# A helical minibinder for a Streptomyces NUDIX domain-containing protein

The binder covers a patch of strands and loops on its target, a NUDIX domain-containing protein from Streptomyces. Two consecutive tryptophans and a leucine offer nonpolar surface, and the site extends to a helix and loop near the C-terminus.

Target sequence: MQIQPTIAGAVVAHQGKVLLVRRAVPEGSLVWQFPAGKVEPGESPEETAVREALEETGVLVEPLTVIGERLHPVTGLRVVYVGCWWPTGAARAASPREVAEAVWVPFDELPSRIPGGVYEPVWEFLTGPALF

Starting binder, 93 residues: NLLKKLKQMIFVARARKEGHNIFKKYIETANKAKAGDPNAKKVLEELSKQLKALLDEVKASDITDEDKEDIKDAIHLIQYRVKKTIEIIDANQ

Modelled complex:
């Protein structure tokens, strides 16, 4: 029995856009995603999100909050989503073995980039207001 | 000059940190409101006052137009969310 890794994803919002990466190697229908990677021993999901955003895109961010977690519907891995603010640096494919493209995507284009849908708590983080 | 630039950088860092802390408190308070905390509205109203004070301070500053616009956009986002959350609380009473 193998222990499955936990993934942390950086949900980086800035000026009505969110940072996405296009995977160098798609995983089924998973082509576009938030910058993300495995949580390493001794690392928090927040630290992972910041590190992966920098490593994959060159963008330095500040973690704001853990938005939520789920089992990803494509990969089956536990993903913790971390809301991040104050991006610095230009987005680029900074880890070309893993990332083919890094772009800022307007919120209204998210459904076309992620046709399986955006995890509802992430959508609420990006667009508010809160639904009671 | 170098001193002016350093003062501007310090102001920007402080304003960003204050905005970050207010937004973090907003998220915590909005979650408490969802859970029925009767004090959430009062906290949101206090955050609204803090946001206005920060916005006025940023508007009056001599930081670059680019930094000023970036921070103002962030403040306006939080102000909008605070307002909408208060409206939702009022509608549920």
């Amino acid at each position: 029995m193998q222990i499955q890794p936990t993934i942390a994803g950086a949900v980086v919002a800035h000026q009505g856009k969110v940072l996405l990466v296009r995977r160098a190697v798609p995983e089924g229908s998973l082509v576009w995603q938030f910058p993300a990677g495995k949580v390493e021993p001794g690392e928090s999901p927040e630290e992972t999100a910041v590190r992966e955003a920098l490593e994959e895109t060159g963008v330095l961010v500040e973690p704001l909050t853990v938005i939520g977690e789920r089992l990803h519907p494509v990969t089956g891995l536990r993903v913790v989503y971390v809301g991040c603010w104050w991006p610095t640096g230009a987005a680029r494919a900074a880890s070309p073995r893993e990332v083919a493209e890094a772009v800022w995507v307007p919120f209204d284009e998210l459904p076309s980039r992620i046709p399986g849908g955006v995890y509802e708590p992430v959508w609420e983080f990006l667009t508010g207001p809160a639904l009671f | 000059n170098l001193l002016k630039k350093l003062k501007q950088m310090i102001f920007v860092a402080r304003a960003r940190k204050e905005g970050h802390n207010i937004f973090k408190k907003y998220i915590e308070t909005a979650n408490k409101a969802k859970a029925g905390d009767p004090n959430a509205k009062k906290v949101l109203e206090e955050l609204s006052k803090q946001l206005k004070a920060l916005l006025d301070e940023v508007k009056a500053s001599d930081i670059t137009d680019e930094d000023k616009e970036d921070i103002k956009d962030a403040i306006h986002l939080i102000q909008y969310r605070v307002k909408k959350t208060i409206e939702i609380i009022d509608a549920n009473q």

All structures here are computed, and each effect reflects a modelled assessment of the interface rather than a measurement.

Binder helices 1 and 3 form the interface. Every mutation is in the binder, and each trial is built on and compared with the incumbent, the best design so far.

## The helices facing the target's strands

Trial 1 makes Phe23Val in helix 1, where the ring rests against target Leu64 and Trp85. Owing to this mutation, the complex is predicted to weaken greatly. No reliable binding geometry emerges, and valine is probably too short to reach both partners.

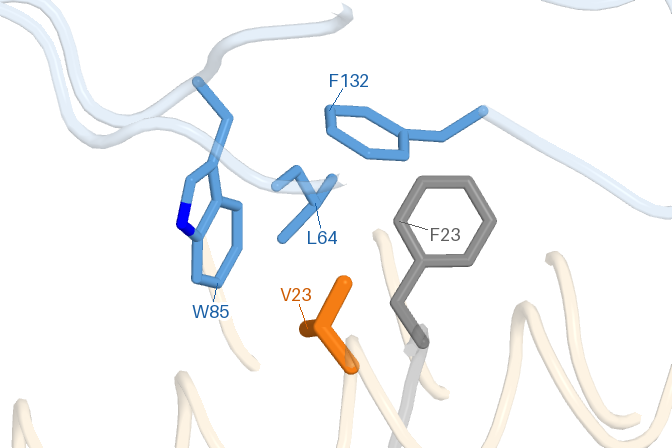
Phe23Val beside target Leu64, Trp85 and Phe132, with the old side chain gray, the new one orange and the target's residues blue. Throughout, dashed lines are the polar contacts of just the one model drawn; some don't hold up in repeat predictions, and the text doesn't count them.

Trial 2 makes Asp73Tyr in helix 3, where the aspartate has no consistent target partner. In short, worse binding is expected. The binder's placement becomes uncertain, so contacts offer no explanation.

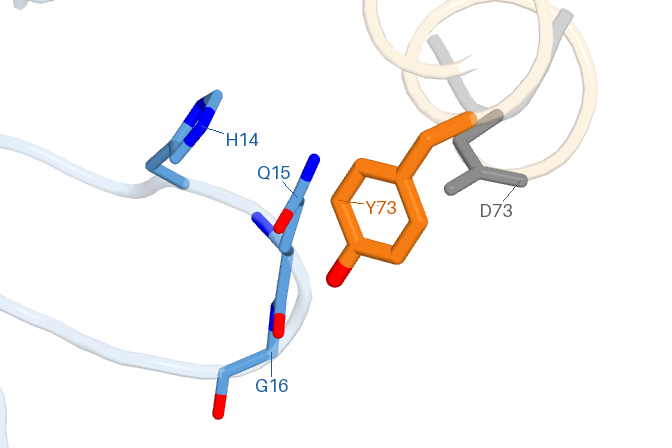
Asp73Tyr with target His14, Gln15 and Gly16.

Trial 3 combines His20Met, Lys24Met and Lys34Trp in helix 1. His20 lies against target Leu64, which Lys24 grazes, while Lys34 forms a salt bridge with target Glu124 and meets target Phe132. Introduced into the binder, these mutations severely compromise predicted affinity. No dependable arrangement is found. Tryptophan cannot keep the salt bridge, but any of the three changes could be responsible.

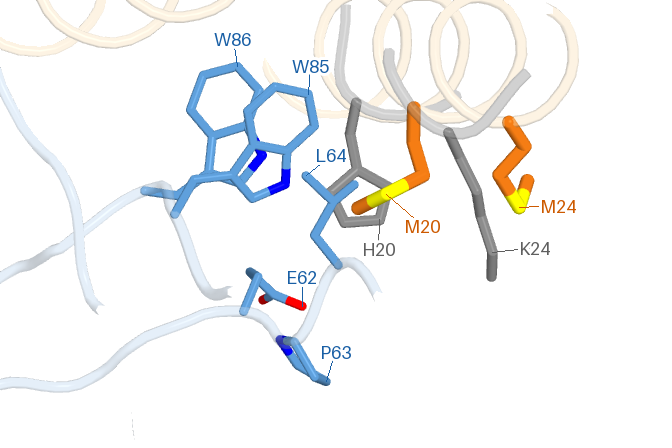
His20Met and Lys24Met near target Glu62, Leu64, Trp85 and Trp86.

Trial 4 makes Leu77Ile in helix 3, where leucine brushes target Trp85. Taken on its own, the mutation appears to disfavor binding in the model. The docking is unresolved; branching close to the backbone may suit this helical position poorly.

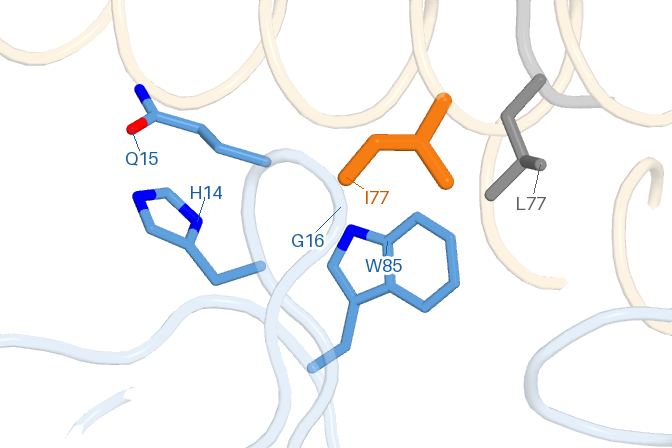
Leu77Ile with target His14, Gln15, Gly16 and Trp85.

Trial 5 joins Arg16Met and Ala30Ser in helix 1 to Lys84Thr in helix 3. Arg16 contacts target Trp86, Lys84 contacts target Pro129, and Ala30 has no regular partner. The computed affinity trails far behind the incumbent's. The binder finds no clear position, perhaps through lost packing or because serine and threonine favor helices less than the residues they replace.

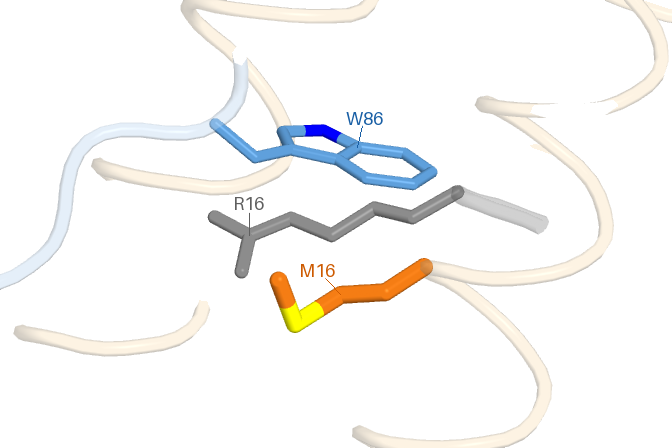
Arg16Met beside target Trp86.

Trial 6 pairs Phe23Leu with Ile88Ala. Phe23 covers target Leu64 and Trp85, and Ile88, late in helix 3, meets target Phe132. Owing to the pair, the modelled complex weakens sharply. Its geometry is uncertain. Both mutations remove nonpolar surface, a plausible cost that cannot be divided between them.

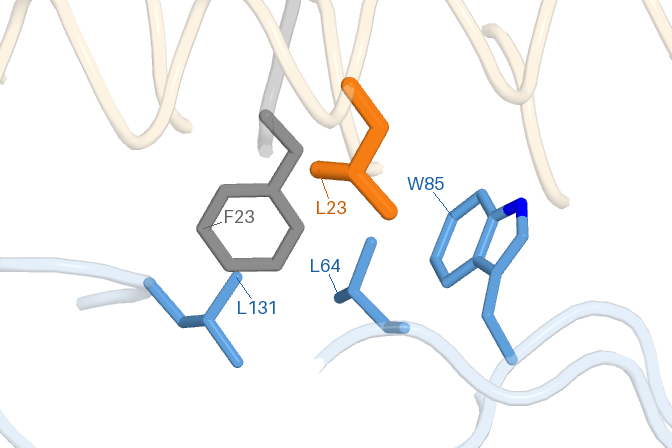
Phe23Leu with target Leu64, Trp85 and Leu131.

Trial 7 makes Arg16Phe in helix 1 and Ile78Trp in helix 3, replacing residues that lean on target Trp86 and Trp85, respectively. The prediction, in brief, is much worse binding. No trustworthy placement results, possibly because bulky, rigid rings fit poorly against the tryptophans.

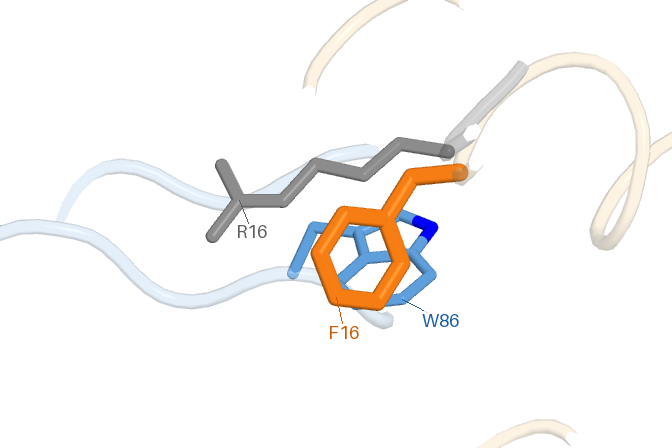
Arg16Phe beside target Trp86, with the variant superimposed on the earlier design's pose.

Trial 8 combines Val12Thr and Phe23Met in helix 1 with Asp70Glu in helix 3. Val12 has no stable contact, Phe23 sits on target Leu64 and Trp85, and Asp70 only skims target His14, Gln15 and Trp86. Introduced together, the mutations improve predicted affinity, and all three pass into the new incumbent.

Thr12 remains unengaged and Met23 keeps both of the ring's partners. Glu70 now packs against target His14 and Trp86, and binder Lys24 settles onto target Leu64. Glutamate's extra reach and methionine's flexibility may allow a closer fit, although this trial isolates neither.

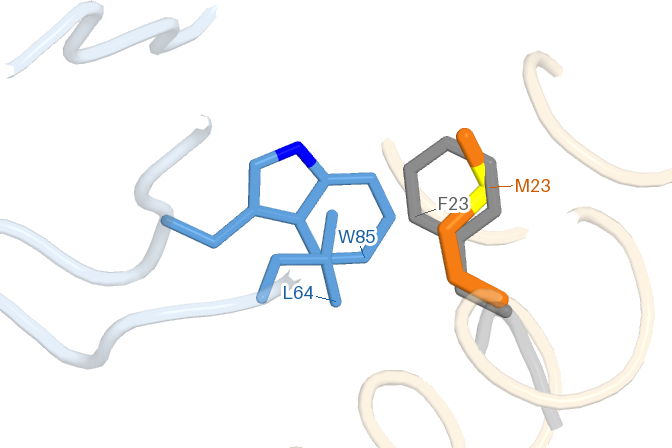
Phe23Met against target Leu64 and Trp85.

## The flanking loops and the central patch

Trial 9 makes Asp73Asn and Ile89Phe in helix 3. Asp73 grazes target Gln15, and Ile89 contacts target Phe132. Taken as a pair, they appear to disfavor modelled binding. Both replacements keep those contacts, but binder His20 and Glu70 lose their packing with target Trp86. A change at the edge may therefore shift the binder at the center.

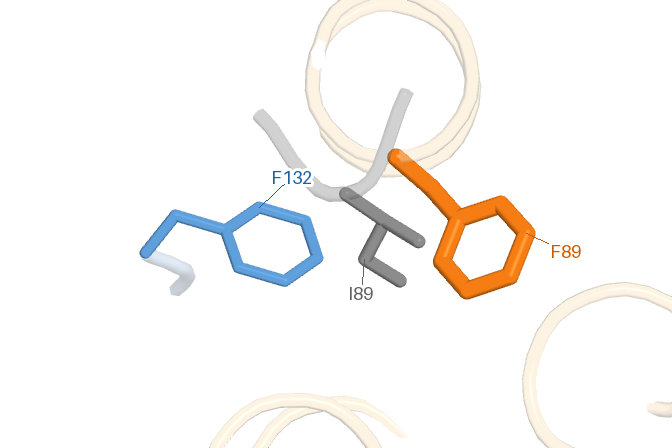
Ile89Phe beside target Phe132.

Trial 10 couples Gly19Ala in helix 1 with Asp73Tyr. The old residues lightly touch target Trp85 and Gln15, respectively. The predicted affinity exceeds the incumbent's, and both mutations are kept.

Ala19 brushes target Trp85 and Trp86, while Tyr73 lies against target Gln15. Alanine may steady the helix, and tyrosine offers a broad packing face. Since Asp73Tyr alone is unfavorable in trial 2, either its effect depends on the surrounding mutations or Ala19 outweighs its cost.

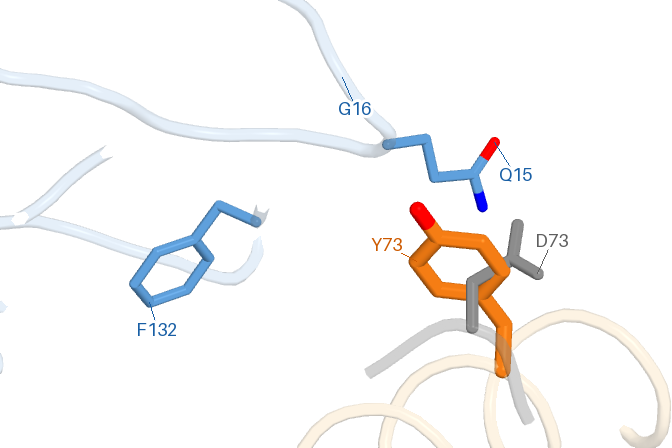
Asp73Tyr with target Gln15, Gly16 and Phe132.

Trial 11 makes the reversion Met23Phe, where methionine now touches target Leu64, Trp85 and Phe132. Owing to this single change, the complex is expected to weaken greatly. The ring retains target Leu64 and Trp85, and binder Lys34 and Ile88 pick up target Phe132, but binder His20 loses target Glu62.

This isolates a preference for methionine in the present design. Alongside the valine result and the less clear-cut leucine one, it suggests that position 23 needs both reach and an unbranched, adaptable shape.

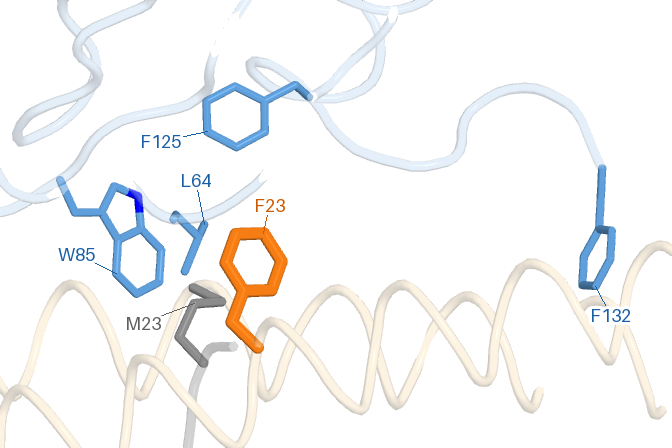
Met23Phe among target Leu64, Trp85, Phe125 and Phe132.

Trial 12 combines Lys34Ile, Glu70Ile and Arg81Pro. Lys34 pairs with the charge of target Glu124, and Glu70 meets target Trp86. Arg81, in helix 3, hydrogen-bonds to the backbone of target Phe125 and Ala130 and lies along target Pro129, Ala130 and Phe132. In short, far poorer binding is predicted. No credible docking remains. Proline is a likely contributor, since it disrupts helices and cannot donate arginine's hydrogen bonds, but the other mutations may share the cost.

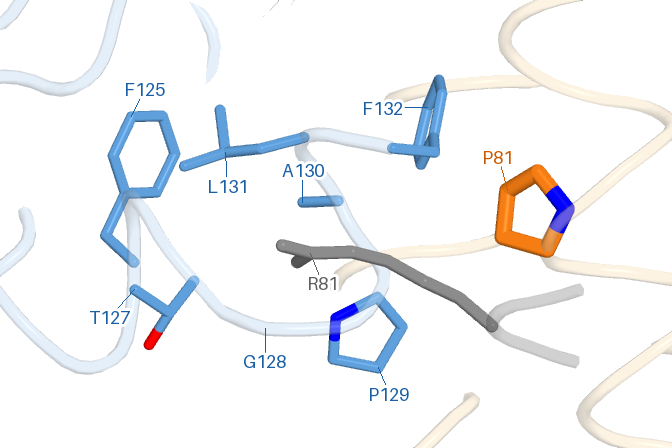
Arg81Pro near target Phe125 and the segment from Thr127 to Phe132.

Trial 13 makes two reversions in helix 1, Ala19Gly and Met23Phe. Ala19 skims both target tryptophans, and Met23 contacts target Leu64, Trp85 and Phe132. Introduced into the incumbent, they give a greatly reduced computed affinity. The binding geometry becomes unclear. Met23Phe is already costly alone, so glycine's share is unknown.

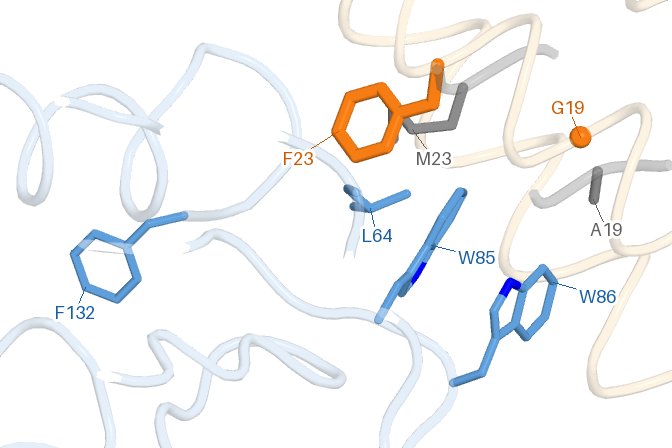
Met23Phe and Ala19Gly with target Leu64, Trp85, Trp86 and Phe132.

Trial 14 pairs Arg16Leu with Leu77Val. Arg16 rests on target Trp86, and Leu77 at this stage meets target Phe132. Taken together, the mutations appear to disfavor binding strongly in the model. Leu16 still reaches target Trp86, but binder Glu70 loses it, and Val77 has no lasting contact. As in trial 4, a β-branched residue may fit poorly at position 77, though Arg16Leu could also matter.

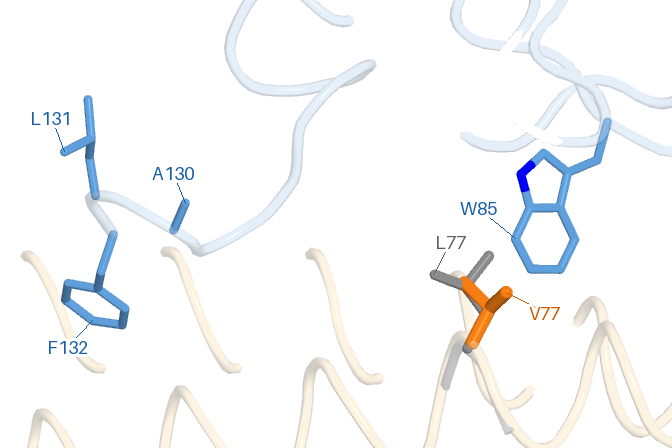
Leu77Val with target Trp85, Ala130, Leu131 and Phe132.

## The periphery and the tryptophan edge

Trial 15 makes Asn31Ala in helix 1, at a residue with no persistent target contact. The affinity it confers is predicted to exceed the incumbent's, and the mutation is carried forward. Ala31 also lacks a partner, so contacts do not explain the gain. Alanine's greater helix propensity may help.

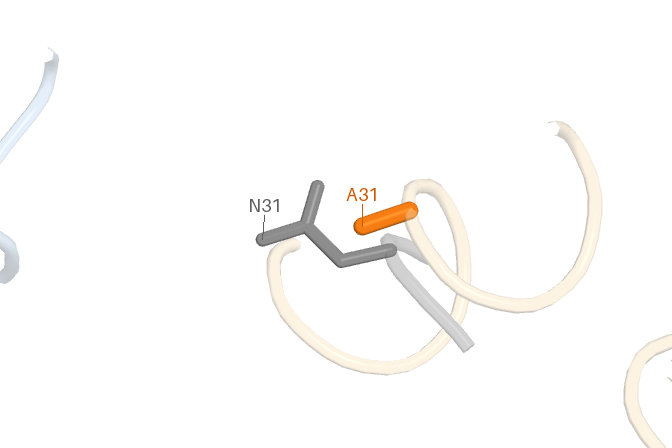
Asn31Ala, with no target residue near enough to be drawn.

Trial 16 makes Ile71Met in helix 3, where isoleucine presses against target Trp86. Owing to this mutation, the predicted complex weakens greatly, and the incumbent stands. Met71 keeps that partner, while binder Lys84 gains target Pro129 and binder Arg81 loses target Gly128. The stiffer isoleucine may hold helix 3 in better alignment.

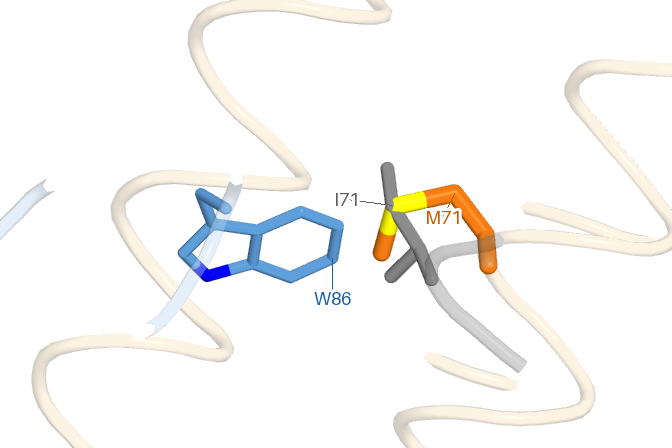
Ile71Met beside target Trp86.

## The whole interface

The best design carries Val12Thr, Gly19Ala, Phe23Met, Asn31Ala, Asp70Glu and Asp73Tyr. It is predicted to bind far better than the starting design, with a confidently modelled interface.

Final sequence: NLLKKLKQMIFTARARKEAHNIMKKYIETAAKAKAGDPNAKKVLEELSKQLKALLDEVKASDITDEDKEEIKYAIHLIQYRVKKTIEIIDANQ

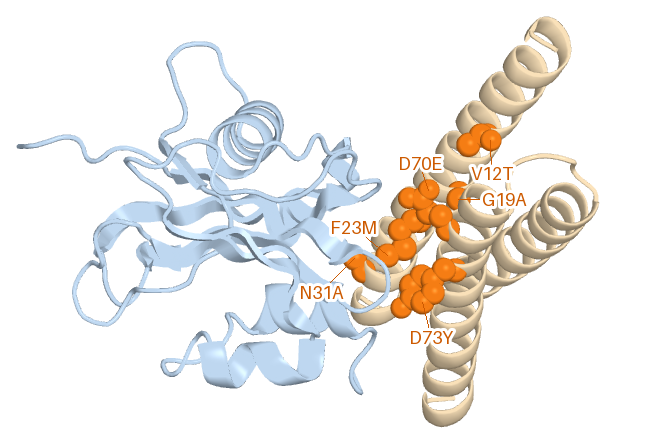
The final complex, with the target pale blue, the binder pale orange and side chains that differ from the start as orange spheres.

The predictions favor close packing around target Leu64, Trp85 and Trp86. Binder Met23 spans the first two, and its flexible nonpolar chain is among the clearest preferences, as is binder Ile71 against target Trp86. Binder Arg16, His20 and Glu70 also surround that ring, with the small Ala19 and Ala74. The aliphatic Leu77 and Ile78 of the binder cover target Trp85, while its Lys24 and Ile27 meet target Leu64 and Thr65.

Around this center, the favored design offers hydrogen bonds to the target backbone: His20 to target Pro63, Tyr73 to target Gly16, and Arg81 to target Phe125 and Leu126. Their individual benefits are not isolated, whereas alanine at noncontacting position 31 is favorable on its own.

The predictions argue against valine or phenylalanine at binder position 23, methionine at 71 and isoleucine at 77. More tentatively, because the evidence comes from combined mutations, they discourage hydrophobic replacements for Arg16, valine at 77, tryptophan at 78 and proline at 81.